# Nanobody design against MLP-like protein 329

The target was MLP-like protein 329 from Brassicales, or possibly one domain of it.

Target sequence: MATSGTYVTEVPLKGSADKHYKRWRDENHLFPDAIGHHIQGVTVHDGEWDSHEAIKIWNYTCDGKPEVFKERKEIDDENMVITFRGLEGHVMEQLKVYDLIYQFSQKSPDDIVCKITMIWEKRTDDSPEPSNYMKFLKSVVADMDEHVLKA

Starting nanobody, numbered sequentially rather than by an antibody scheme: QVQLVESGGGLVQAGGSLRLSCAASGNSSRIVYGGWYRQTPGSQRELVATIFPPEYSPAGNTNYVDSVKGRFTISGDNAKNTVYLQMSSLKPEDTAVYYCNLYFGPSGSDRFYQYWGQGTQVTVSS

Co-folded model of the target and the binder:
């Protein structure tokens, strides 16, 4: 059984890659109003909303289970990539590596794709693979789509 | 050193009420997650109710398992580092050991501090 791995998926979105990238790069404070059934709150612990290496705390519900997650953000403007490096949280009780990578690419004037990459490593052989979290992330990205167009 | 002190359990007749408290003692930062769980012998620990402090979760801050909705209310007091579970209209099926789980968010630290209480028995007689 794999003790570490990488999940990759793509989510088709509408509109401008720049606007979607900005939402994920700088505007996580808008997530609770936009998709409050997934994300109940986001708080900046260190840095600012738009800072490379800002540390943020997320309050969210995955599979009906409210959880907390703390991450450090990395910004790669050249490739339109935002990375959330997992630091602590409920998911980190089972995983010692949990990194979430979002890349936005313009396919045509009104169509973009978000590629989600999850890099993970179990704390123990008994830890479950984090496939439910990938399903959750896909839902978050997909449901944010309509709200990016409104801003 | 943070310790969780659970209180408020005991024996109560069906239809009665109890209020559980989970207080953190010691030098702690602020609560960022609170949960009440329960367990009967031979079963896995079941989530009962959760709370995010409202200043951290403007889009909703409490959640309940279906079997307790409308009967139980979770609440918190961040000034006292305490989480409560108000249980009303108690049924024999609510008999269990109740455990609290708290995460404390960082103040002067990059880490969460997660703690579990030792449990308090609730027994509902028919």
């Amino acid at each position: 059984m794999a003790t570490s791995g990488t999940y990759v998926t793509e989510v088709p979105l509408k509109g401008s890659a720049d606007k979607h990238y900005k939402r994920w790069r700088d505007e996580n404070h808008l997530f609770p109003d936009a998709i409050g059934h997934h994300i109940q709150g986001v708080t900046v612990h260190d840095g600012e909303w738009d800072s490379h290496e800002a540390i943020k705390i997320w309050n969210y519900t995955c599979d009906g289970k409210p959880e907390v997650f703390k991450e450090r953000k990395e910004i790669d403007d050249e490739n339109m990539v935002i990375t959330f490096r997992g630091l602590e949280g409920h998911v980190m009780e089972q995983l010692k590596v949990y990194d979430l990578i979002y890349q936005f690419s313009q396919k045509s004037p009104d169509d973009i794709v978000c590629k989600i990459t999850m890099i993970w490593e179990k704390r123990t052989d008994d830890s479950p693979e984090p496939s439910n979290y990938m399903k959750f992330l896909k839902s978050v990205v997909a449901d944010m789509d309509e709200h990016v167009l409104k801003a | 050193q943070v310790q969780l002190v659970e209180s408020g359990g005991g024996l109560v007749q069906a239809g009665g009420s109890l209020r559980l408290s989970c207080a953190a003692s010691g030098n702690s930062s602020r609560i960022v997650y609170g949960g009440w769980y329960r367990q009967t012998p031979g079963s896995q620990r079941e989530l009962v109710a959760t709370i995010f402090p409202p200043e951290y979760s403007p889009a909703g801050n409490t959640n309940y398992v279906d079997s307790v909705k409308g009967r139980f209310t979770i609440s918190g007091d961040n000034a006292k580092n305490t989480v409560y579970l108000q249980m009303s209209s108690l049924k024999p099926e609510d008999t269990a050991v109740y455990y609290c789980n708290l995460y404390f968010g960082p103040s002067g630290s990059d880490r969460f501090y997660q703690y579990w209480g030792q449990g308090t028995q609730v027994t509902v007689s028919s």

None of these binders was made or assayed, and all structures and effects on binding are predictions.

## Positions in CDR3 and CDR1

The first round introduced D110Q in the nanobody's CDR3. The starting design could not be placed reliably on the target, so Asp110 had no assignable contacts. Computed against this parent sequence, the change was flat for binding and was not kept. The backbone of Gln110 hydrogen-bonded to target Lys70, an interaction that requires no particular side chain.

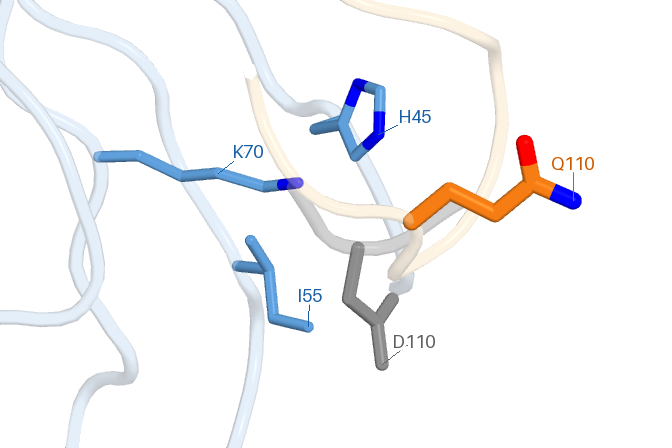
D110Q near target His45, Ile55 and Lys70, with the old side chain in gray, the new one in orange and target residues in blue. The close-ups each come from a single predicted structure, whose polar contacts are dashed; the text counts only contacts that most of the models share.

Y33F removed the hydroxyl from Tyr33 in CDR1, whose contacts were likewise undefined. Its predicted effect on target binding was strongly favorable, and the variant became the parent sequence. Phe33 lay against target Pro66, Val68 and His90. This partly hydrophobic patch probably suited a plain aromatic ring, which has no hydroxyl to satisfy on burial.

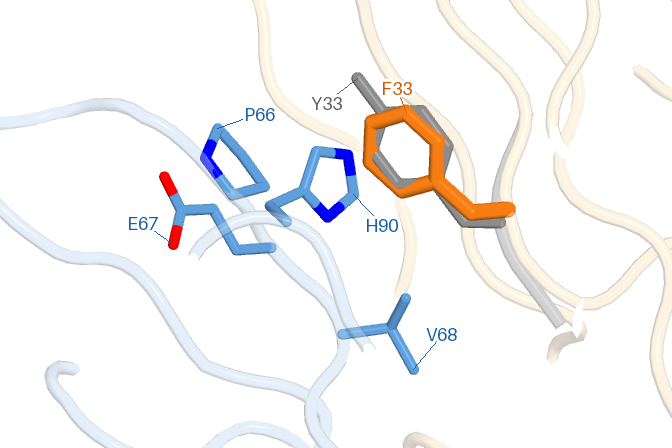
Y33F with target Pro66, Glu67, Val68 and His90.

## CDR2 and the contact with Glu93

F52I replaced a CDR2 ring that rested on target Asn59, Pro66 and Glu67. The change was predicted to be highly unfavorable for binding and was discarded. No reliable binding mode remained. Isoleucine is also hydrophobic, so the loss suggested a need for the broad, flat shape of phenylalanine.

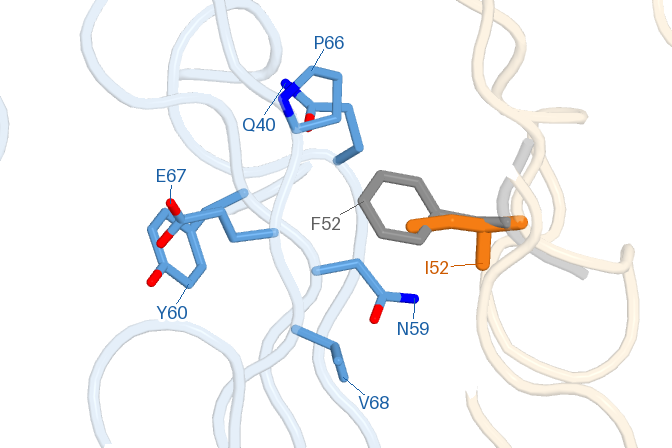
F52I laid onto the earlier pose, with target Gln40, Asn59, Pro66 and Glu67.

S57H altered CDR2 Ser57, which contacted target Gln40 and hydrogen-bonded to target Asn59. Modelled against the parent sequence, the outcome was strongly negative for binding, and serine stayed. The variant had no dependable placement, perhaps because an imidazole ring could not fit where the small hydroxyl had.

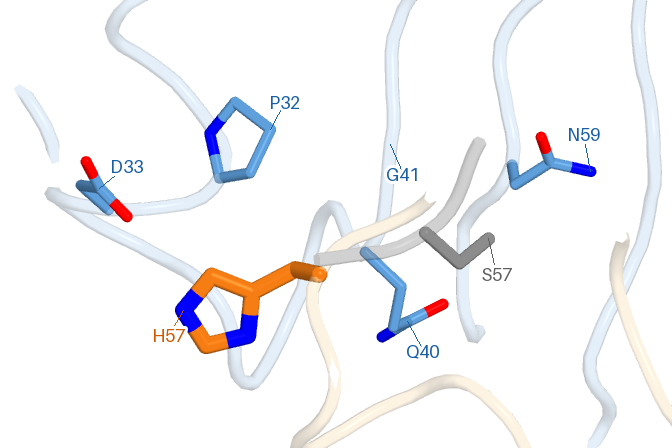
S57H with target Pro32, Gln40 and Asn59.

Q114N shortened a CDR3 side chain that hydrogen-bonded to target Glu93. The computed effect on the interaction was favorable, and the change joined Y33F in the parent sequence. Asn114 made the same bond, so the contacts did not explain the gain, although a shorter amide may lose less freedom on binding.

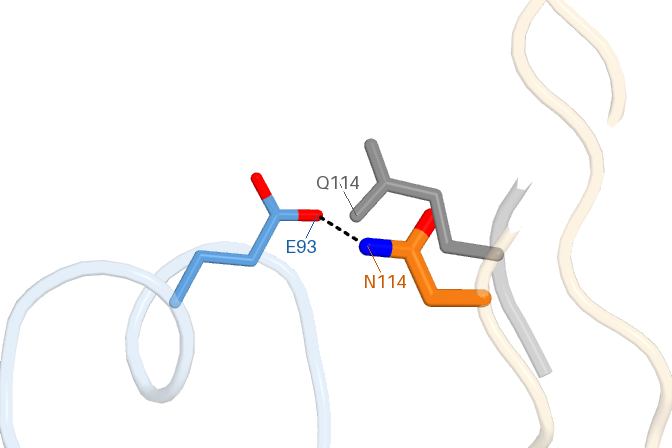
Q114N with target Glu93.

S57N put an amide in place of the serine that met target Gln40 and Asn59. It was predicted to be very unfavorable for binding and was dropped. Asn57 only grazed Gln40, and both its own hydrogen bond to Asn59 and that of the binder's Tyr56 backbone were absent. New contacts from binder Phe52 to Gln40 and binder Phe112 to Gly89 did not compensate. Even a modest enlargement seemed to displace the loop.

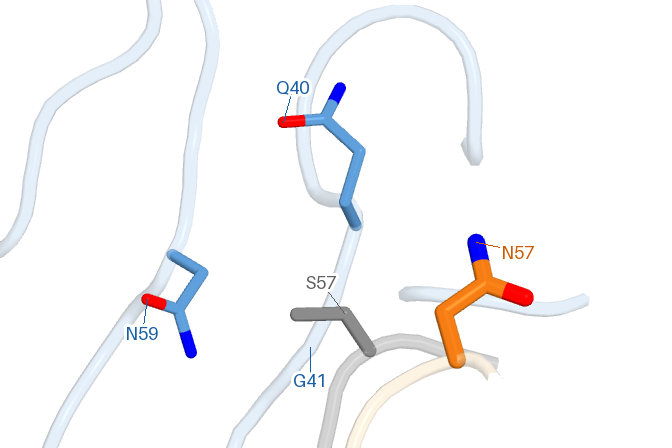
S57N with target Gln40, Gly41 and Asn59.

Y56D changed the neighboring CDR2 tyrosine, which leaned on target Thr43 and bonded through its backbone to target Asn59. Relative to the parent sequence, the computed outcome was sharply negative, and tyrosine was retained. The complex could no longer be modelled with confidence. A short carboxylate presumably could neither cover Thr43 nor hold the backbone in position.

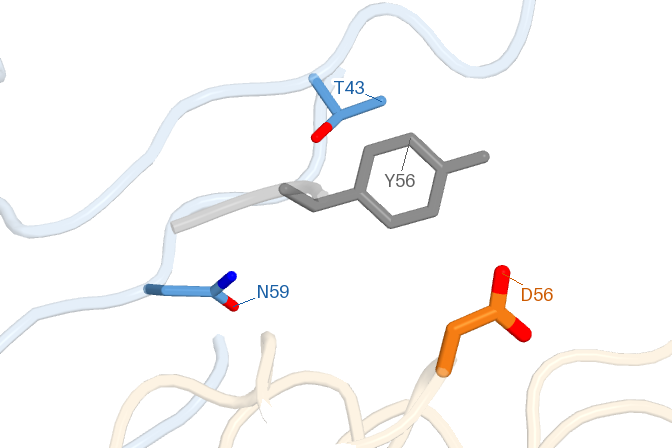
Y56D laid onto the earlier pose, with target Thr43 and Asn59.

## Around target Glu88, His90 and Glu93

Y103W enlarged a CDR3 ring that contacted target Val68, Gly89 and His90 and hydrogen-bonded to Glu93. The predicted effect on target binding was favorable, and the change was carried forward with Y33F+Q114N. Trp103 covered the same residues, lay against Glu93 and hydrogen-bonded to His90 instead, while binder Phe33 lost contact with Val68. The indole probably filled this site better while still providing a hydrogen-bond donor.

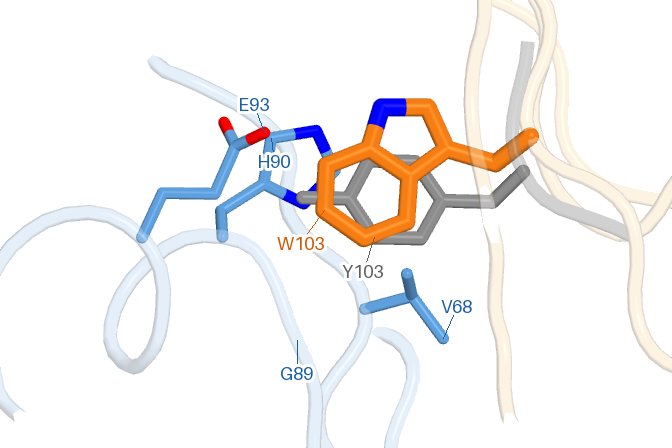
Y103W with target Val68, Gly89, His90 and Glu93.

G105L added a side chain at a CDR3 glycine with no persistent target contact. It was modelled as unfavorable for binding and was rejected. Leu105 reached target His45, and binder Phe33 and Phe52 gained contacts with Val68 and Gln40, respectively. However, the hydrogen bonds from binder Trp103 to His90 and from the Tyr56 backbone to Asn59 disappeared. Glycine may have allowed a loop shape that seated the binder better.

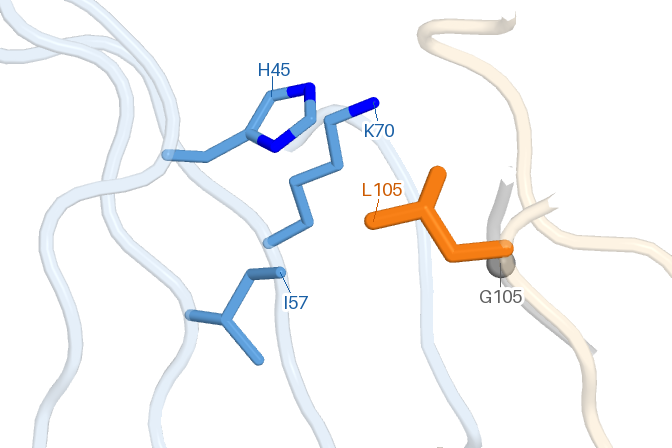
G105L with target His45, Ile57 and Lys70.

F112P replaced a CDR3 residue that nestled among target Ile57, Val68, Lys70 and Glu88 and formed a backbone hydrogen bond to Glu88. Computed against the parent sequence, it was strongly negative for binding and was set aside. Pro112 made no lasting contact, and binder Asp110 and Arg111 lost their hold on Lys70 and Glu88, respectively. Binder Phe33, Phe52 and Tyr113 gained contacts without making up the loss. Proline lacks both the aromatic ring and a backbone NH, and either absence could have mattered.

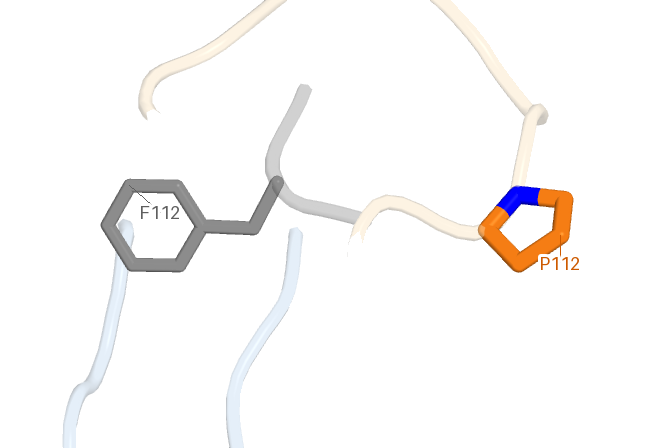
F112P with the old binder laid onto the new pose and no target residue close enough to draw.

F33Q exchanged the CDR1 ring lying on target Pro66 and His90 for an amide. Its expected effect on the interaction was unfavorable, so phenylalanine remained. Gln33 hydrogen-bonded to His90 and the backbone of Pro66, and binder Phe52 gained contact with Val68. Together with the tyrosine result, this suggested that the site preferred nonpolar coverage to polar bonds, which must compete with water.

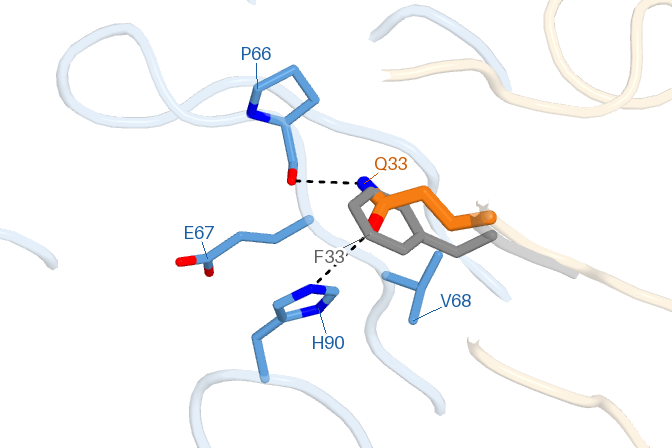
F33Q with target Pro66, Glu67, Val68 and His90.

N114R placed a positive charge at the CDR3 position that hydrogen-bonded to target Glu93. The change was predicted to be highly unfavorable for binding and was not adopted. Arg114 lay against Glu93 and formed a salt bridge, and binder Phe52 reached Gln40, but binder Trp103 lost its bond to His90. Since asparagine had also surpassed glutamine, short reach appeared to matter more here than complementary charge.

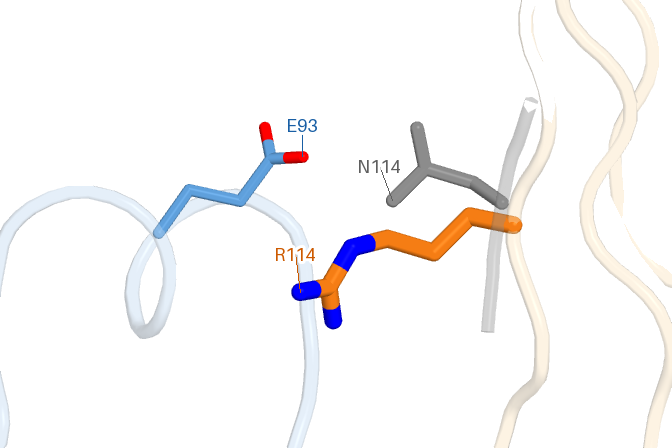
N114R with target Glu93.

## The CDR2 and CDR3 loops

S57Q offered a longer amide in place of the serine contacting target Gln40 and Asn59. Against the parent sequence, the modelled outcome was strongly negative, and the change was discarded. No trustworthy pose emerged, again consistent with limited room at this position.

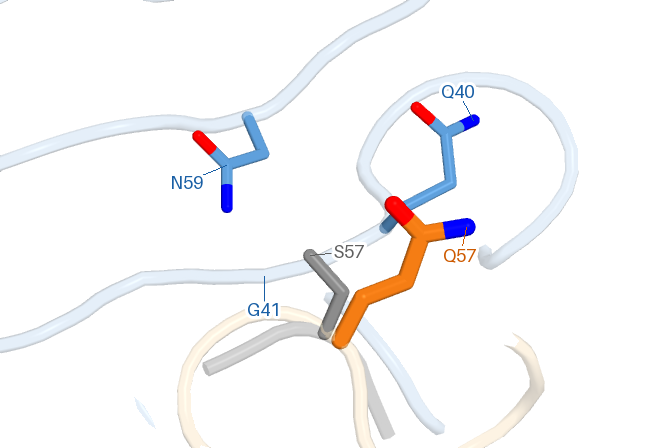
S57Q with target Gln40, Gly41 and Asn59.

G108A added a methyl group to a CDR3 glycine that did not consistently touch the target. It had essentially no predicted effect on target binding, and the parent sequence stood. Ala108 also stayed clear of the target, which probably explained the tolerance.

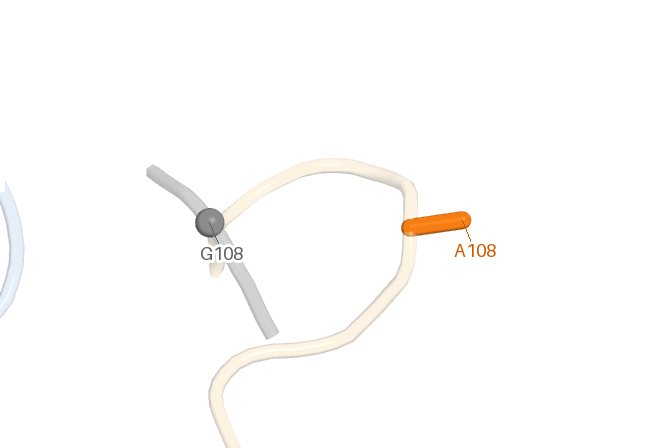
G108A with the old binder laid onto the new pose and no target residue close enough to draw.

S57L substituted a hydrophobic side chain for the serine beside target Gln40 and Asn59. It was computed to be very unfavorable for binding and was rejected. Leu57 touched both residues but lacked the hydrogen bond. Binder Tyr56 left Thr43 and traded its backbone bond to Asn59 for other contacts with that residue, while binder Pro58 left Pro32 and binder Asn61 reached Gln40. Every larger residue tried here, polar or not, thus seemed to disturb the fit of CDR2.

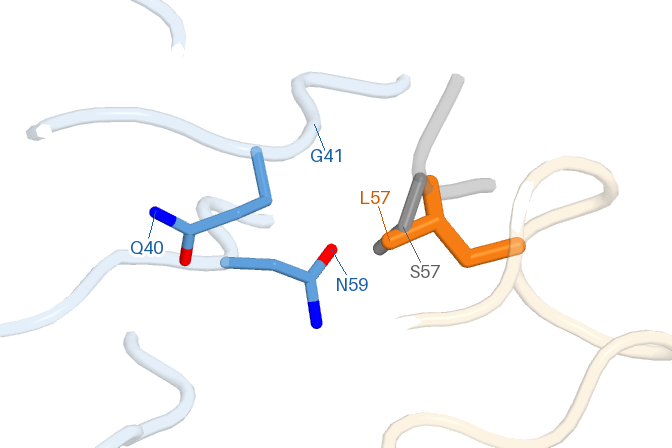
S57L with target Gln40, Gly41 and Asn59.

A59L enlarged the binder's Ala59 in CDR2, which sat against target Pro32, Gly36 and Gln40 and shared a backbone-to-backbone hydrogen bond with Gln40. Compared with the parent sequence, the prediction was strongly negative for binding, and alanine was kept. The variant could not be positioned reliably. Leucine probably crowded a recess suited to a methyl group and pushed the backbones apart.

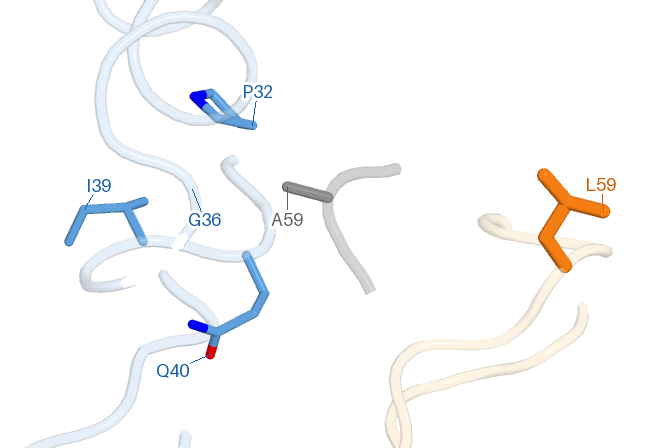
A59L laid onto the earlier pose, with target Pro32, Gly36, Ile39 and Gln40.

F52D put a carboxylate in place of the CDR2 ring on target Asn59, Pro66 and Glu67. The modelled effect on the interaction was highly unfavorable, and the change was dropped. Again, no credible binding mode was found. Repulsion from Glu67 may have contributed, but the similar result with isoleucine pointed to loss of the ring as the common cause.

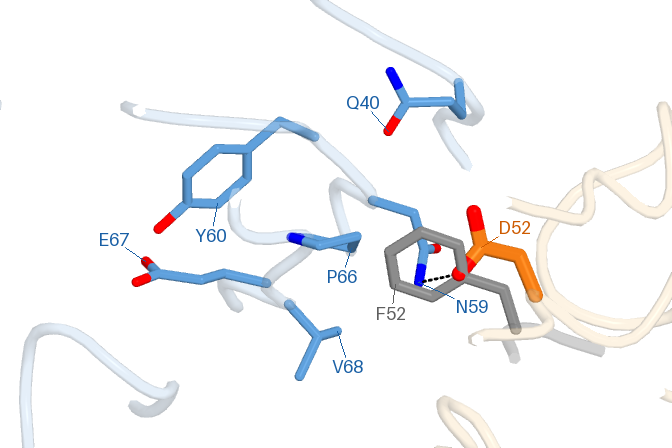
F52D laid onto the earlier pose, with target Gln40, Asn59, Pro66 and Glu67.

R111N shortened and neutralized a CDR3 residue that lay along target Glu88. It was predicted to be unfavorable for binding, and arginine was retained. Asn111 still touched Glu88, so the contacts alone did not account for the decline. Loss of a positive charge near the glutamate was a plausible cause.

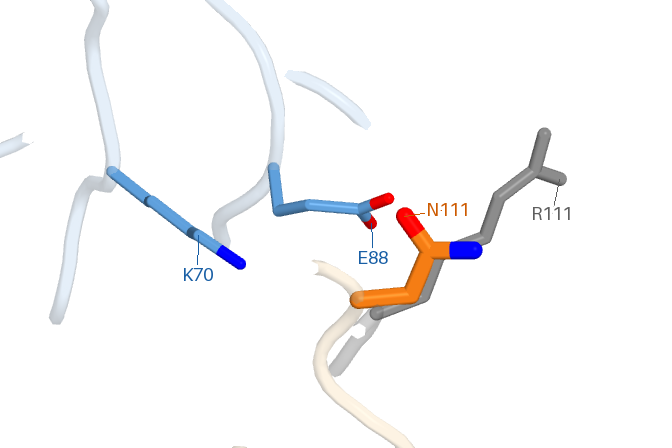
R111N with target Lys70 and Glu88.

## The resulting interface

The best design carried Y33F+Y103W+Q114N. Its predicted binding was far better than that of the starting nanobody, although the modelled interface was only moderately certain.

Final sequence: QVQLVESGGGLVQAGGSLRLSCAASGNSSRIVFGGWYRQTPGSQRELVATIFPPEYSPAGNTNYVDSVKGRFTISGDNAKNTVYLQMSSLKPEDTAVYYCNLWFGPSGSDRFYNYWGQGTQVTVSS

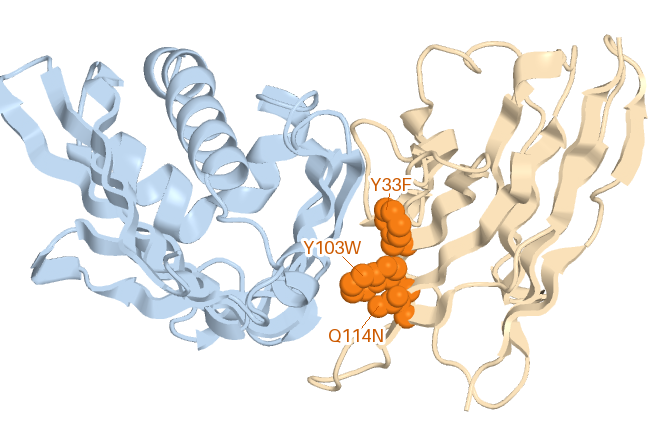
The whole final complex, with the target in pale blue, the binder in pale orange and side chains that differ from the start as orange spheres.

The predictions favored aromatic coverage of the target surface around Pro66, Val68 and His90, supplied by binder Phe33, Phe52 and Trp103. Binder Phe112 extended this coverage toward target Ile57 and Lys70 and bonded through its backbone to Glu88. Near target Gln40 and Asn59, the preference was for a closely fitting CDR2, with an aromatic Tyr56, a small hydrogen-bonding Ser57 and a compact Ala59. The target's acidic residues differed in their preferences, with binder Arg111 favored beside Glu88 and the short, neutral Asn114 beside Glu93.

On the binder, the predictions argued against added bulk at positions 57, 59 and 105, polar groups at 33, removal of the rings at 52 and 56, proline at 112 and long side chains at 114. Positions 108 and 110 tolerated the single changes tried. A new hydrogen bond or salt bridge did not by itself improve predicted binding when existing packing or bonds were lost with it.